Client: The target is a tetratricopeptide repeat protein from Pseudanabaena: MKCPVCRAIYRPSRINEDSRSIASTSCHRCGVDLAPLICLHDLALCHHREAIQSYISGDLMEAISQNQRAIALYSSNADFYVLAGQVFALLGELEEAIAAWHKAIEINPKHPKAGELLRILGIVPLV

The starting antibody Fv, numbered sequentially along its heavy (HC) and light (LC) chains, is: VH: QVQLVQSGAEVKKPGSSVKVSCKASGGTLALLAFSWVRQAPGQGLEWMGGIYRLMFLDNYAQKFQGRVTITADESTSTAYMELSSLRSEDTAVYYCAREKPYRSSSSGKYGFVMDIWGQGTTVTVSS VL: QSALTQPASVSASPGQSITISCTGTSSDIGGNNYVSWYQQHPGKAPKLLIFDVSRRASGVSHRFSGSKSGNTASLTISGLQAEDEADYYCASEVGPNVYVFGTGTKVTVL

The predicted pose of the binder on its target:
């Protein structure tokens, strides 16, 4: 991830090596707070969790909105397409549901849920 | 349209188990969500539990928790309810019902309603 | 949790109107709009009449209407006819695919 002020490279993947010490979220060159950019990486997951909660509560329009934002931020997570397909199926949009689950299998061929969802509809999942 | 045809009447001994089938016609959509409801002689309707395969949900009324198992077989379009450790008070007519999703006009959220019912299966538990 | 409370029986003459109450708590009737009503003739499976408090199922006579106030839902049958003699049950969806039924009301047409 690049600092938006000075373009220095920041690598947050080592942050959990010492979870009790204060890990800097500031750019080492200019000192700007990078916490919002680190959250951008995780923001997709936040939207997806909100989408799941909305789906469970029956608020399907909110589930779609939150899950579409998750996909827009990070398009390579198979779980997002699994949920998209479940919401489409509940709405009666079976073609869209099947397409979403095939997309999930394309991303993760061994996804534990995507293949089962297609089998429930009588569709043989692609390996 | 969708029709639900249940297995025939059964007579069981106390302590045994019963497995009632509910075959859906009208395609795989009929398997999306189901409930099982029972009615003892001269008594009211009692919800036992339900299954929604595409949401990976199965829910049971607290009274039946641990004794009832609800399953579905998508290849035969058949739902099952198995009730174990039978007692004389389990003598009843057992119904399967398809649950249809709908959008509430007042809240905009989705709910479910039991819109299509099987003919019922009489289970008699006698010593 | 607890069954919803309905009167055990209601009776009226043909052409009259009746109202069946269904009383619960703020966690079922009072807390949501997922109220439905079912008609059951003797020896038959239940039939959906009303869902979403007041919406009639396909093919159901406009003589059936539903409403809710506080923790009490109501089914009204206007212009009572002989074929309306049946048992009537309310239900509330208290969670995803989770229901509680009312105690049931026998309607008698005099």
């Amino acid at each position: 991830m690049k600092c938006p002020v000075c373009r220095a490279i920041y690598r947050p993947s080592r942050i959990n090596e010492d979870s009790r010490s204060i890990a800097s979220t500031s750019c080492h060159r200019c000192g700007v707070d990078l916490a919002p950019l680190i959250c951008l990486h995780d923001l997709a997951l936040c939207h997806h969790r909100e989408a799941i909660q909305s789906y469970i509560s029956g608020d399907l329009m909110e589930a779609i909105s939150q899950n579409q934002r998750a996909i827009a931020l990070y398009s390579s997570n198979a779980d997002f397409y699994v949920l998209a397909g479940q919401v489409f199926a509940l709405l009666g949009e079976l073609e869209e549901a099947i397409a979403a689950w095939h997309k999930a299998i394309e991303i993760n061929p061994k996804h534990p849920k995507a293949g089962e969802l297609l089998r429930i509809l009588g569709i043989v999942p692609l390996v | 349209q969708v029709q639900l045809v249940q297995s025939g009447a059964e007579v069981k001994k106390p302590g045994s188990s019963v497995k009632v089938s509910c075959k859906a016609s009208g395609g795989t959509l009929a398997l999306l969500a189901f409930s099982w409801v029972r009615q003892a002689p001269g008594q009211g309707l009692e919800w036992m539990g339900g299954i929604y395969r595409l949401m990976f949900l199965d829910n049971y009324a607290q009274k039946f928790q641990g004794r009832v198992t609800i399953t579905a077989d998508e290849s035969t379009s058949t739902a099952y309810m198995e009730l174990s450790s039978l007692r004389s008070e389990d003598t009843a007519v057992y119904y399967c019902a398809r649950e249809k999703p709908y959008r509430s006009s007042s809240s905009g959220k989705y709910g479910f309603v039991m819109d299509i019912w099987g003919q019922g299966t009489t289970v008699t538990v006698s010593s | 949790q607890s069954a919803l409370t309905q009167p055990a029986s209601v009776s009226a003459s043909p052409g009259q109107s009746i109202t069946i109450s269904c009383t619960g708590t703020s966690s079922d009737i009072g807390g949501n709009n997922y109220v439905s009503w079912y008609q059951q003739h003797p020896g038959k499976a239940p039939k959906l009449l009303i869902f979403d408090v007041s919406r009639r199922a396909s093919g159901v006579s406009h003589r059936f209407s539903g409403s809710k106030s506080g923790n009490t839902a109501s089914l009204t049958i206007s212009g009572l006819q002989a074929e309306d003699e049946a048992d009537y049950y309310c239900a509330s969806e208290v969670g995803p695919n989770v229901y509680v039924f009312g105690t049931g009301t026998k309607v008698t047409v005099l």

Consultant: All structures and binding outcomes here come from computation, not measurement.

Client: What does HC R53G/F56V with LC P96F do?

Consultant: In CDR-H2, R53 forms a salt bridge with target E116 and lies against I120, while F56 covers target K113, E116 and L117. LC P96 touches target I56. The design is a far poorer predicted binder, with no reliable placement on the target. Shrinking both HC side chains probably removes support, though the three swaps cannot be separated here.

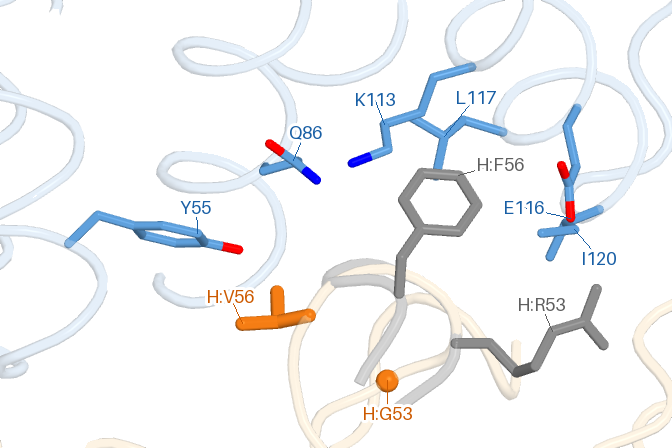
HC R53G/F56V near target K113, E116, L117 and I120, with old side chains gray, new ones orange and the target blue. Each close-up shows one of several predicted models, with close polar atoms joined by dashes; the discussion ignores those that don't recur across predictions.

Client: And HC R103K?

Consultant: This CDR-H3 arginine only grazes target M61. The result is a comparable predicted binder, so the template stays. Lysine makes no lasting contact, and HC L29 leaves target L94. Neither contact seems essential.

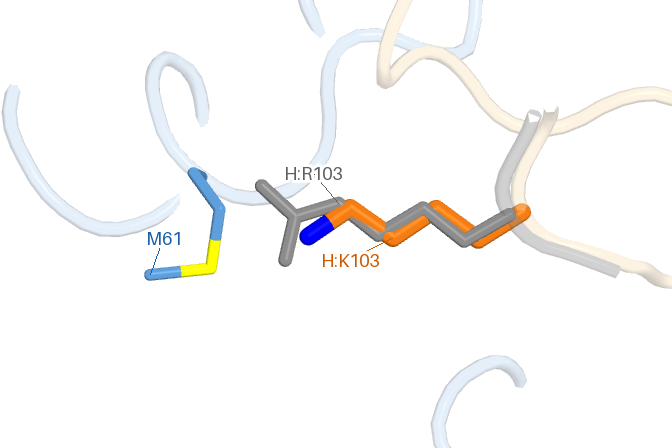
HC R103K beside target M61.

Client: What about HC L29I/Y110F/F112L?

Consultant: L29, in CDR-H1, rests on target L94. In CDR-H3, Y110 shares a backbone hydrogen bond with target G58 and packs against G58, L60 and L91, while F112 touches target L90. This is neither a better nor a poorer predicted binder, and is not kept. F110 preserves the tyrosine's contacts, suggesting the hydroxyl is dispensable. I29 just brushes target L121 and L112 loses contact, perhaps offset by HC L54 reaching target L90.

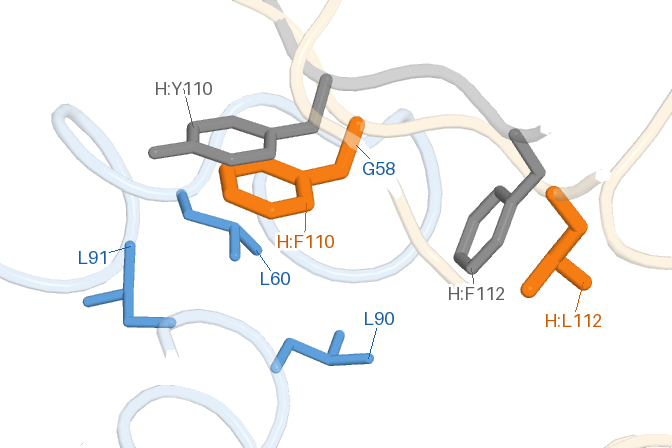
HC Y110F/F112L with target G58, L60, L90 and L91.

Client: How does HC R53F fare alone?

Consultant: It replaces the arginine that pairs with target E116 and leans on I120. That gives a much poorer predicted binder, with no dependable pose. A rigid, uncharged ring probably cannot replace a flexible, positive side chain beside the glutamate.

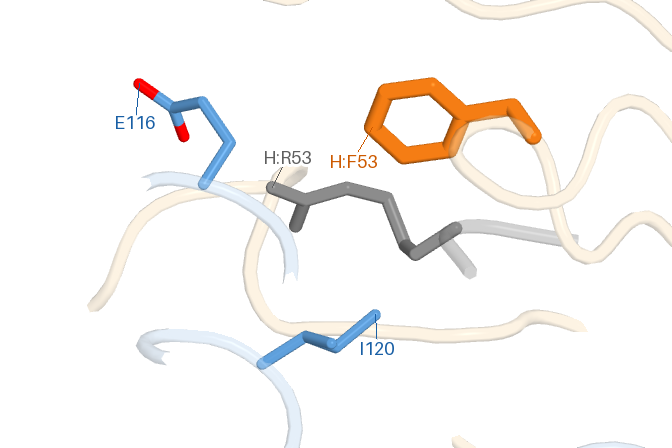
HC R53F near target E116 and I120.

Client: And LC P96F alone?

Consultant: The proline, in CDR-L3, touches only target I56. With phenylalanine, the design is a far better predicted binder and becomes the template. The ring spans target Y55 and I56. HC Y52 moves from target L90 to pack against and hydrogen-bond with Y55, and HC M55 gains target Q86. The larger side chain likely buries more of this hydrophobic patch.

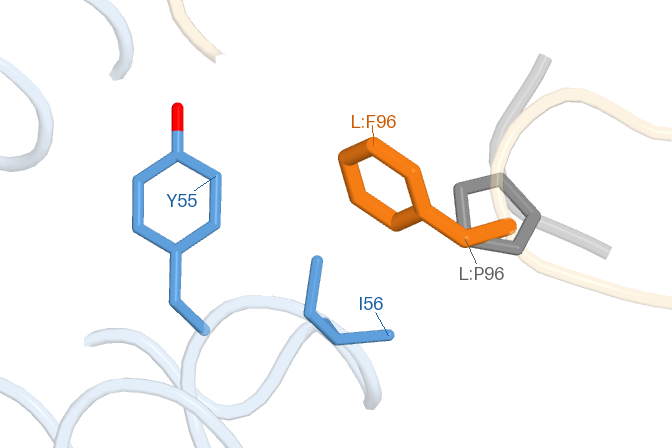
LC P96F beside target Y55 and I56.

Client: What happens with HC T28G/Y110F and LC F96P?

Consultant: HC T28 skims target I120, HC Y110 holds target G58, L60 and L91, and LC F96 covers target Y55 and I56. The combination is a much poorer predicted binder. G28 remains marginal and F110 keeps its contacts, but proline hardly reaches I56, and the new HC Y52 and M55 contacts vanish. Losing the LC ring is the likeliest cause.

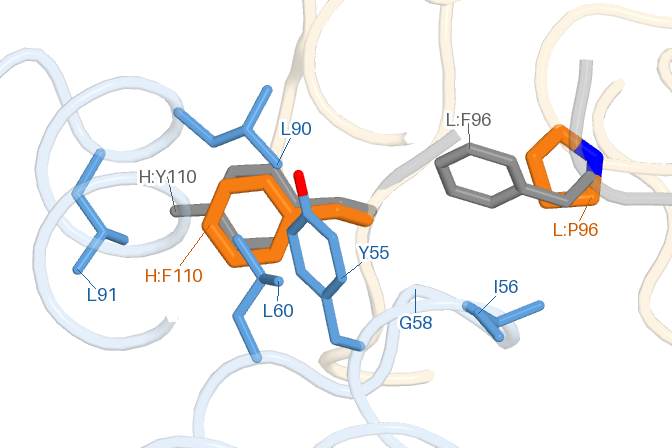
HC Y110F and LC F96P with target Y55, I56, G58, L60 and L91.

Client: How about HC Y52V/F56H with LC F96W?

Consultant: HC Y52 hydrogen-bonds to target Y55, HC F56 lies across target K113, E116 and L117, and LC F96 sits on target Y55 and I56. A far poorer predicted binder results. Valine loses contact and histidine retains only K113. Tryptophan leaves Y55, though it hydrogen-bonds to the I56 backbone and touches I56 and G58. Reduced hydrophobic cover at L117 may contribute, but no swap is isolated.

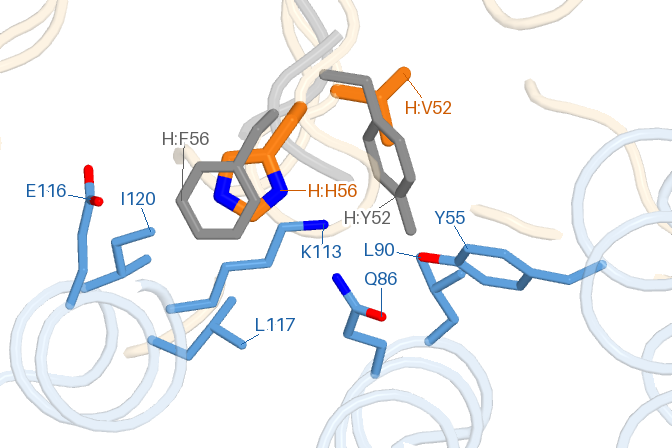
HC Y52V/F56H near target Y55, K113, E116 and L117.

Client: What does LC V94L do?

Consultant: This CDR-L3 valine has no persistent target contact. The design is a far poorer predicted binder. Leucine makes no contact either, yet HC Y52 loses target Y55 and HC M55 loses target Q86. The extra bulk may shift neighboring loops, but direct contacts do not explain the result.

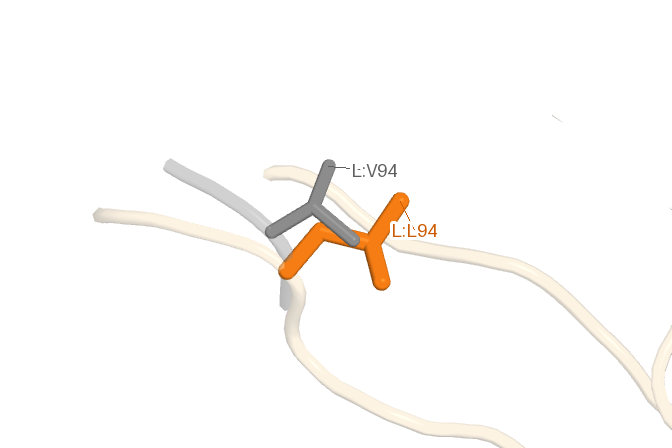
LC V94L, with no target residue close enough to draw.

Client: And HC T28S/Y110I/V113T?

Consultant: T28 lightly touches target I120, Y110 bonds to the target G58 backbone and meets L60 and L91, and V113 makes no steady contact. This is a better predicted binder, and all three swaps enter the template. I110 keeps the backbone bond and packs against target G58, L60 and L90, while S28 and T113 stay clear of the target. A compact branched side chain may fit these leucines well, although the credit could be shared.

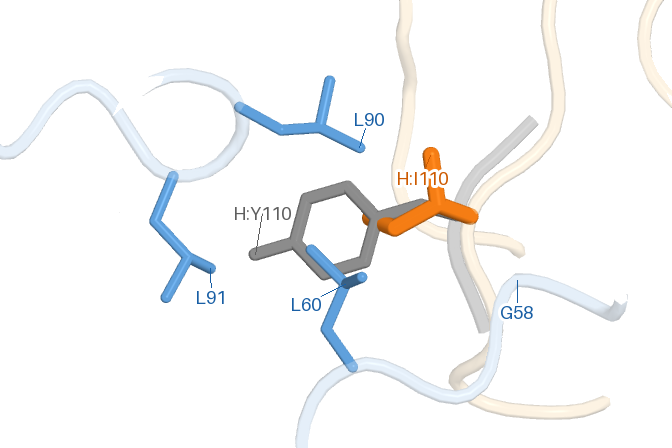
HC Y110I with target G58, L60, L90 and L91.

Client: What about HC L54I?

Consultant: In this template, L54 in CDR-H2 hydrogen-bonds through its backbone to target Q86 and nestles against A89, L90 and W101. The swap yields a much poorer predicted binder that finds no convincing pose. Branching nearer the backbone may be hard to accommodate among these particular loop neighbors.

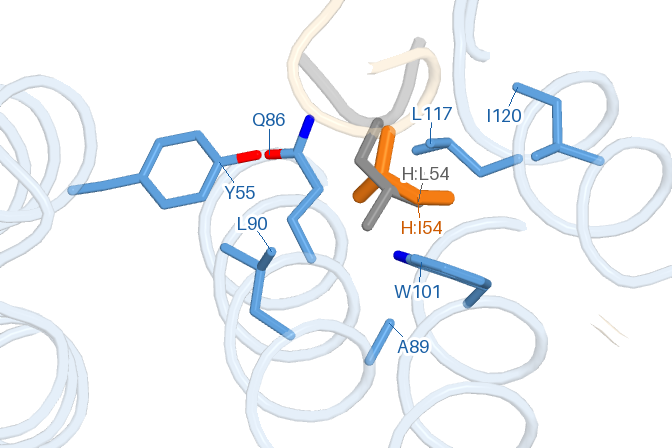
HC L54I near target Q86, A89, L90 and W101.

Client: And HC K109Y?

Consultant: K109, in CDR-H3, lies along target loop residues G58 and D59. With tyrosine it is a far poorer predicted binder, and its placement is uncertain. A slender, positive side chain probably suits this acidic turn better than a bulky ring, although no salt bridge is modelled.

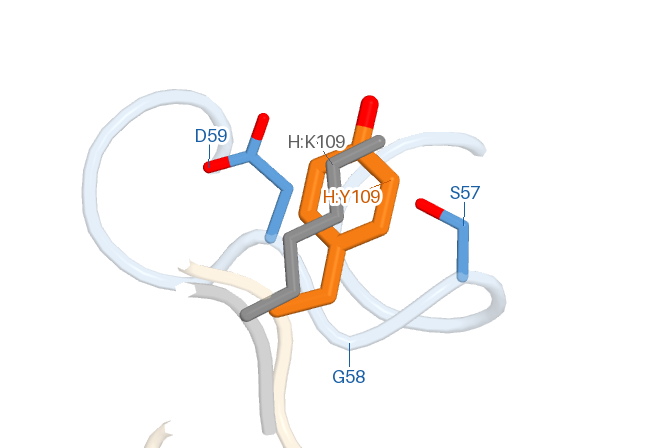
HC K109Y beside target S57, G58 and D59.

Client: What if it comes within HC F34L/S105R/K109Y?

Consultant: F34 and S105 make no regular target contact, while K109 meets target G58 and D59. Again the design is a far poorer predicted binder without a reliable pose. K109Y could account for that alone, and the added arginine evidently does not compensate.

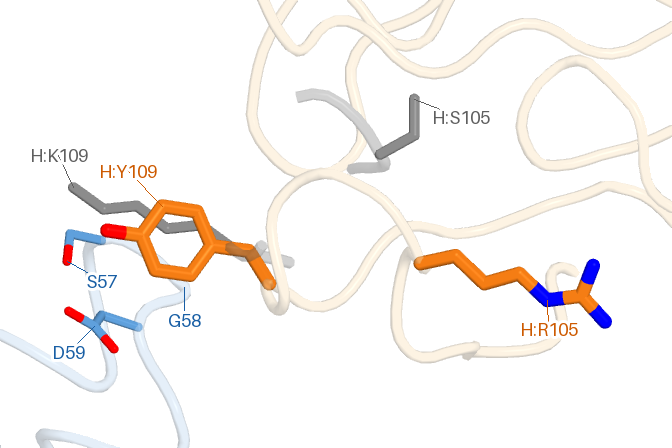
HC S105R/K109Y near target S57, G58 and D59.

Client: How does HC L29S/Y52N/L54I fare?

Consultant: L29 now rests on target V124, Y52 bonds to target Y55, and L54 engages target Q86, A89, L90 and W101. Together the swaps make a better predicted binder, which becomes the template. I54 keeps the backbone bond and packs against Q86, A89 and L90. S29 grazes target L94, and N52 has no stable contact. HC M55 trades target Q86 for L90, and LC F96 trades target Y55 for G58. Since L54I alone was so costly, the smaller residues at 29 and 52 may give isoleucine room to settle.

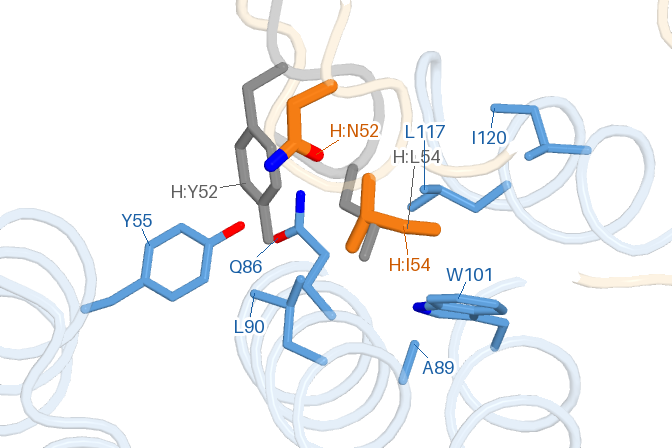
HC Y52N/L54I with target Y55, Q86, A89 and L90.

Client: And HC S28T/L32F with LC F96L?

Consultant: In CDR-H1, S28 brushes target L121 and L32 packs against it. LC F96 covers target I56 and G58. The design is about as good a predicted binder, so the template stands. F32 spreads across target A89, L94 and L121, T28 makes no contact, and LC L96 scarcely reaches I56. A gain at 32 may cancel a loss at 96.

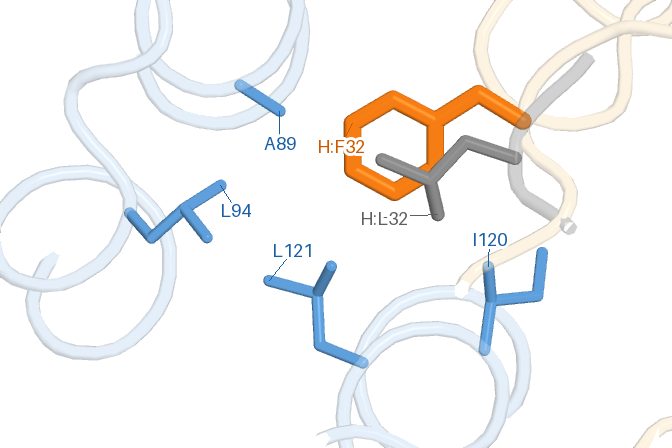
HC L32F with target A89, L94, I120 and L121.

Client: Which design is best overall?

Consultant: The one carrying HC T28S/L29S/Y52N/L54I/Y110I/V113T and LC P96F. It is a far better predicted binder than the start, with a confidently modelled interface: VH: QVQLVQSGAEVKKPGSSVKVSCKASGGSSALLAFSWVRQAPGQGLEWMGGINRIMFLDNYAQKFQGRVTITADESTSTAYMELSSLRSEDTAVYYCAREKPYRSSSSGKIGFTMDIWGQGTTVTVSS VL: QSALTQPASVSASPGQSITISCTGTSSDIGGNNYVSWYQQHPGKAPKLLIFDVSRRASGVSHRFSGSKSGNTASLTISGLQAEDEADYYCASEVGFNVYVFGTGTKVTVL

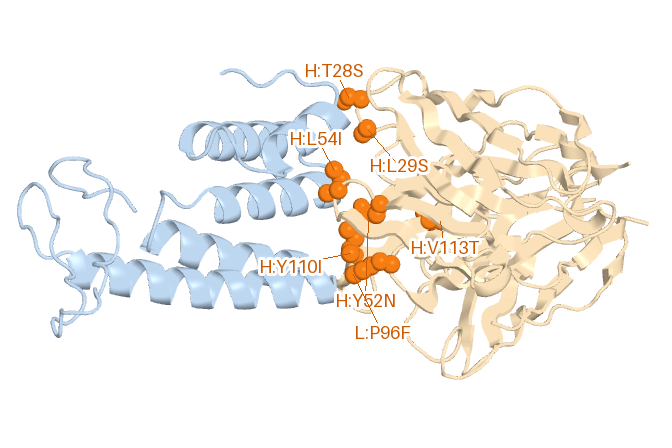
The final complex, with the target pale blue, the binder pale orange and changed side chains as orange spheres.

Client: What does this target want from a binder?

Consultant: The predictions favor hydrophobic cover of its helices, anchored by backbone hydrogen bonds from HC 54 to target Q86 and HC 110 to target G58. Target L90 is central, meeting HC I54, M55, P101, I110 and F112. Branched aliphatic side chains suit HC 54 and 110, though isoleucine at 54 is favored only alongside L29S/Y52N.

They also favor phenylalanine at LC 96 over target I56 and at HC 56 over target K113, E116 and L117. Long, positive side chains belong at HC 109, beside target D59, and HC 53, although that arginine ends up packing on target I120 without its original salt bridge.

The predictions argue against aromatic replacements for HC R53 or K109, proline at LC 96, and leucine at LC 94, even though that position makes no steady contact with the target.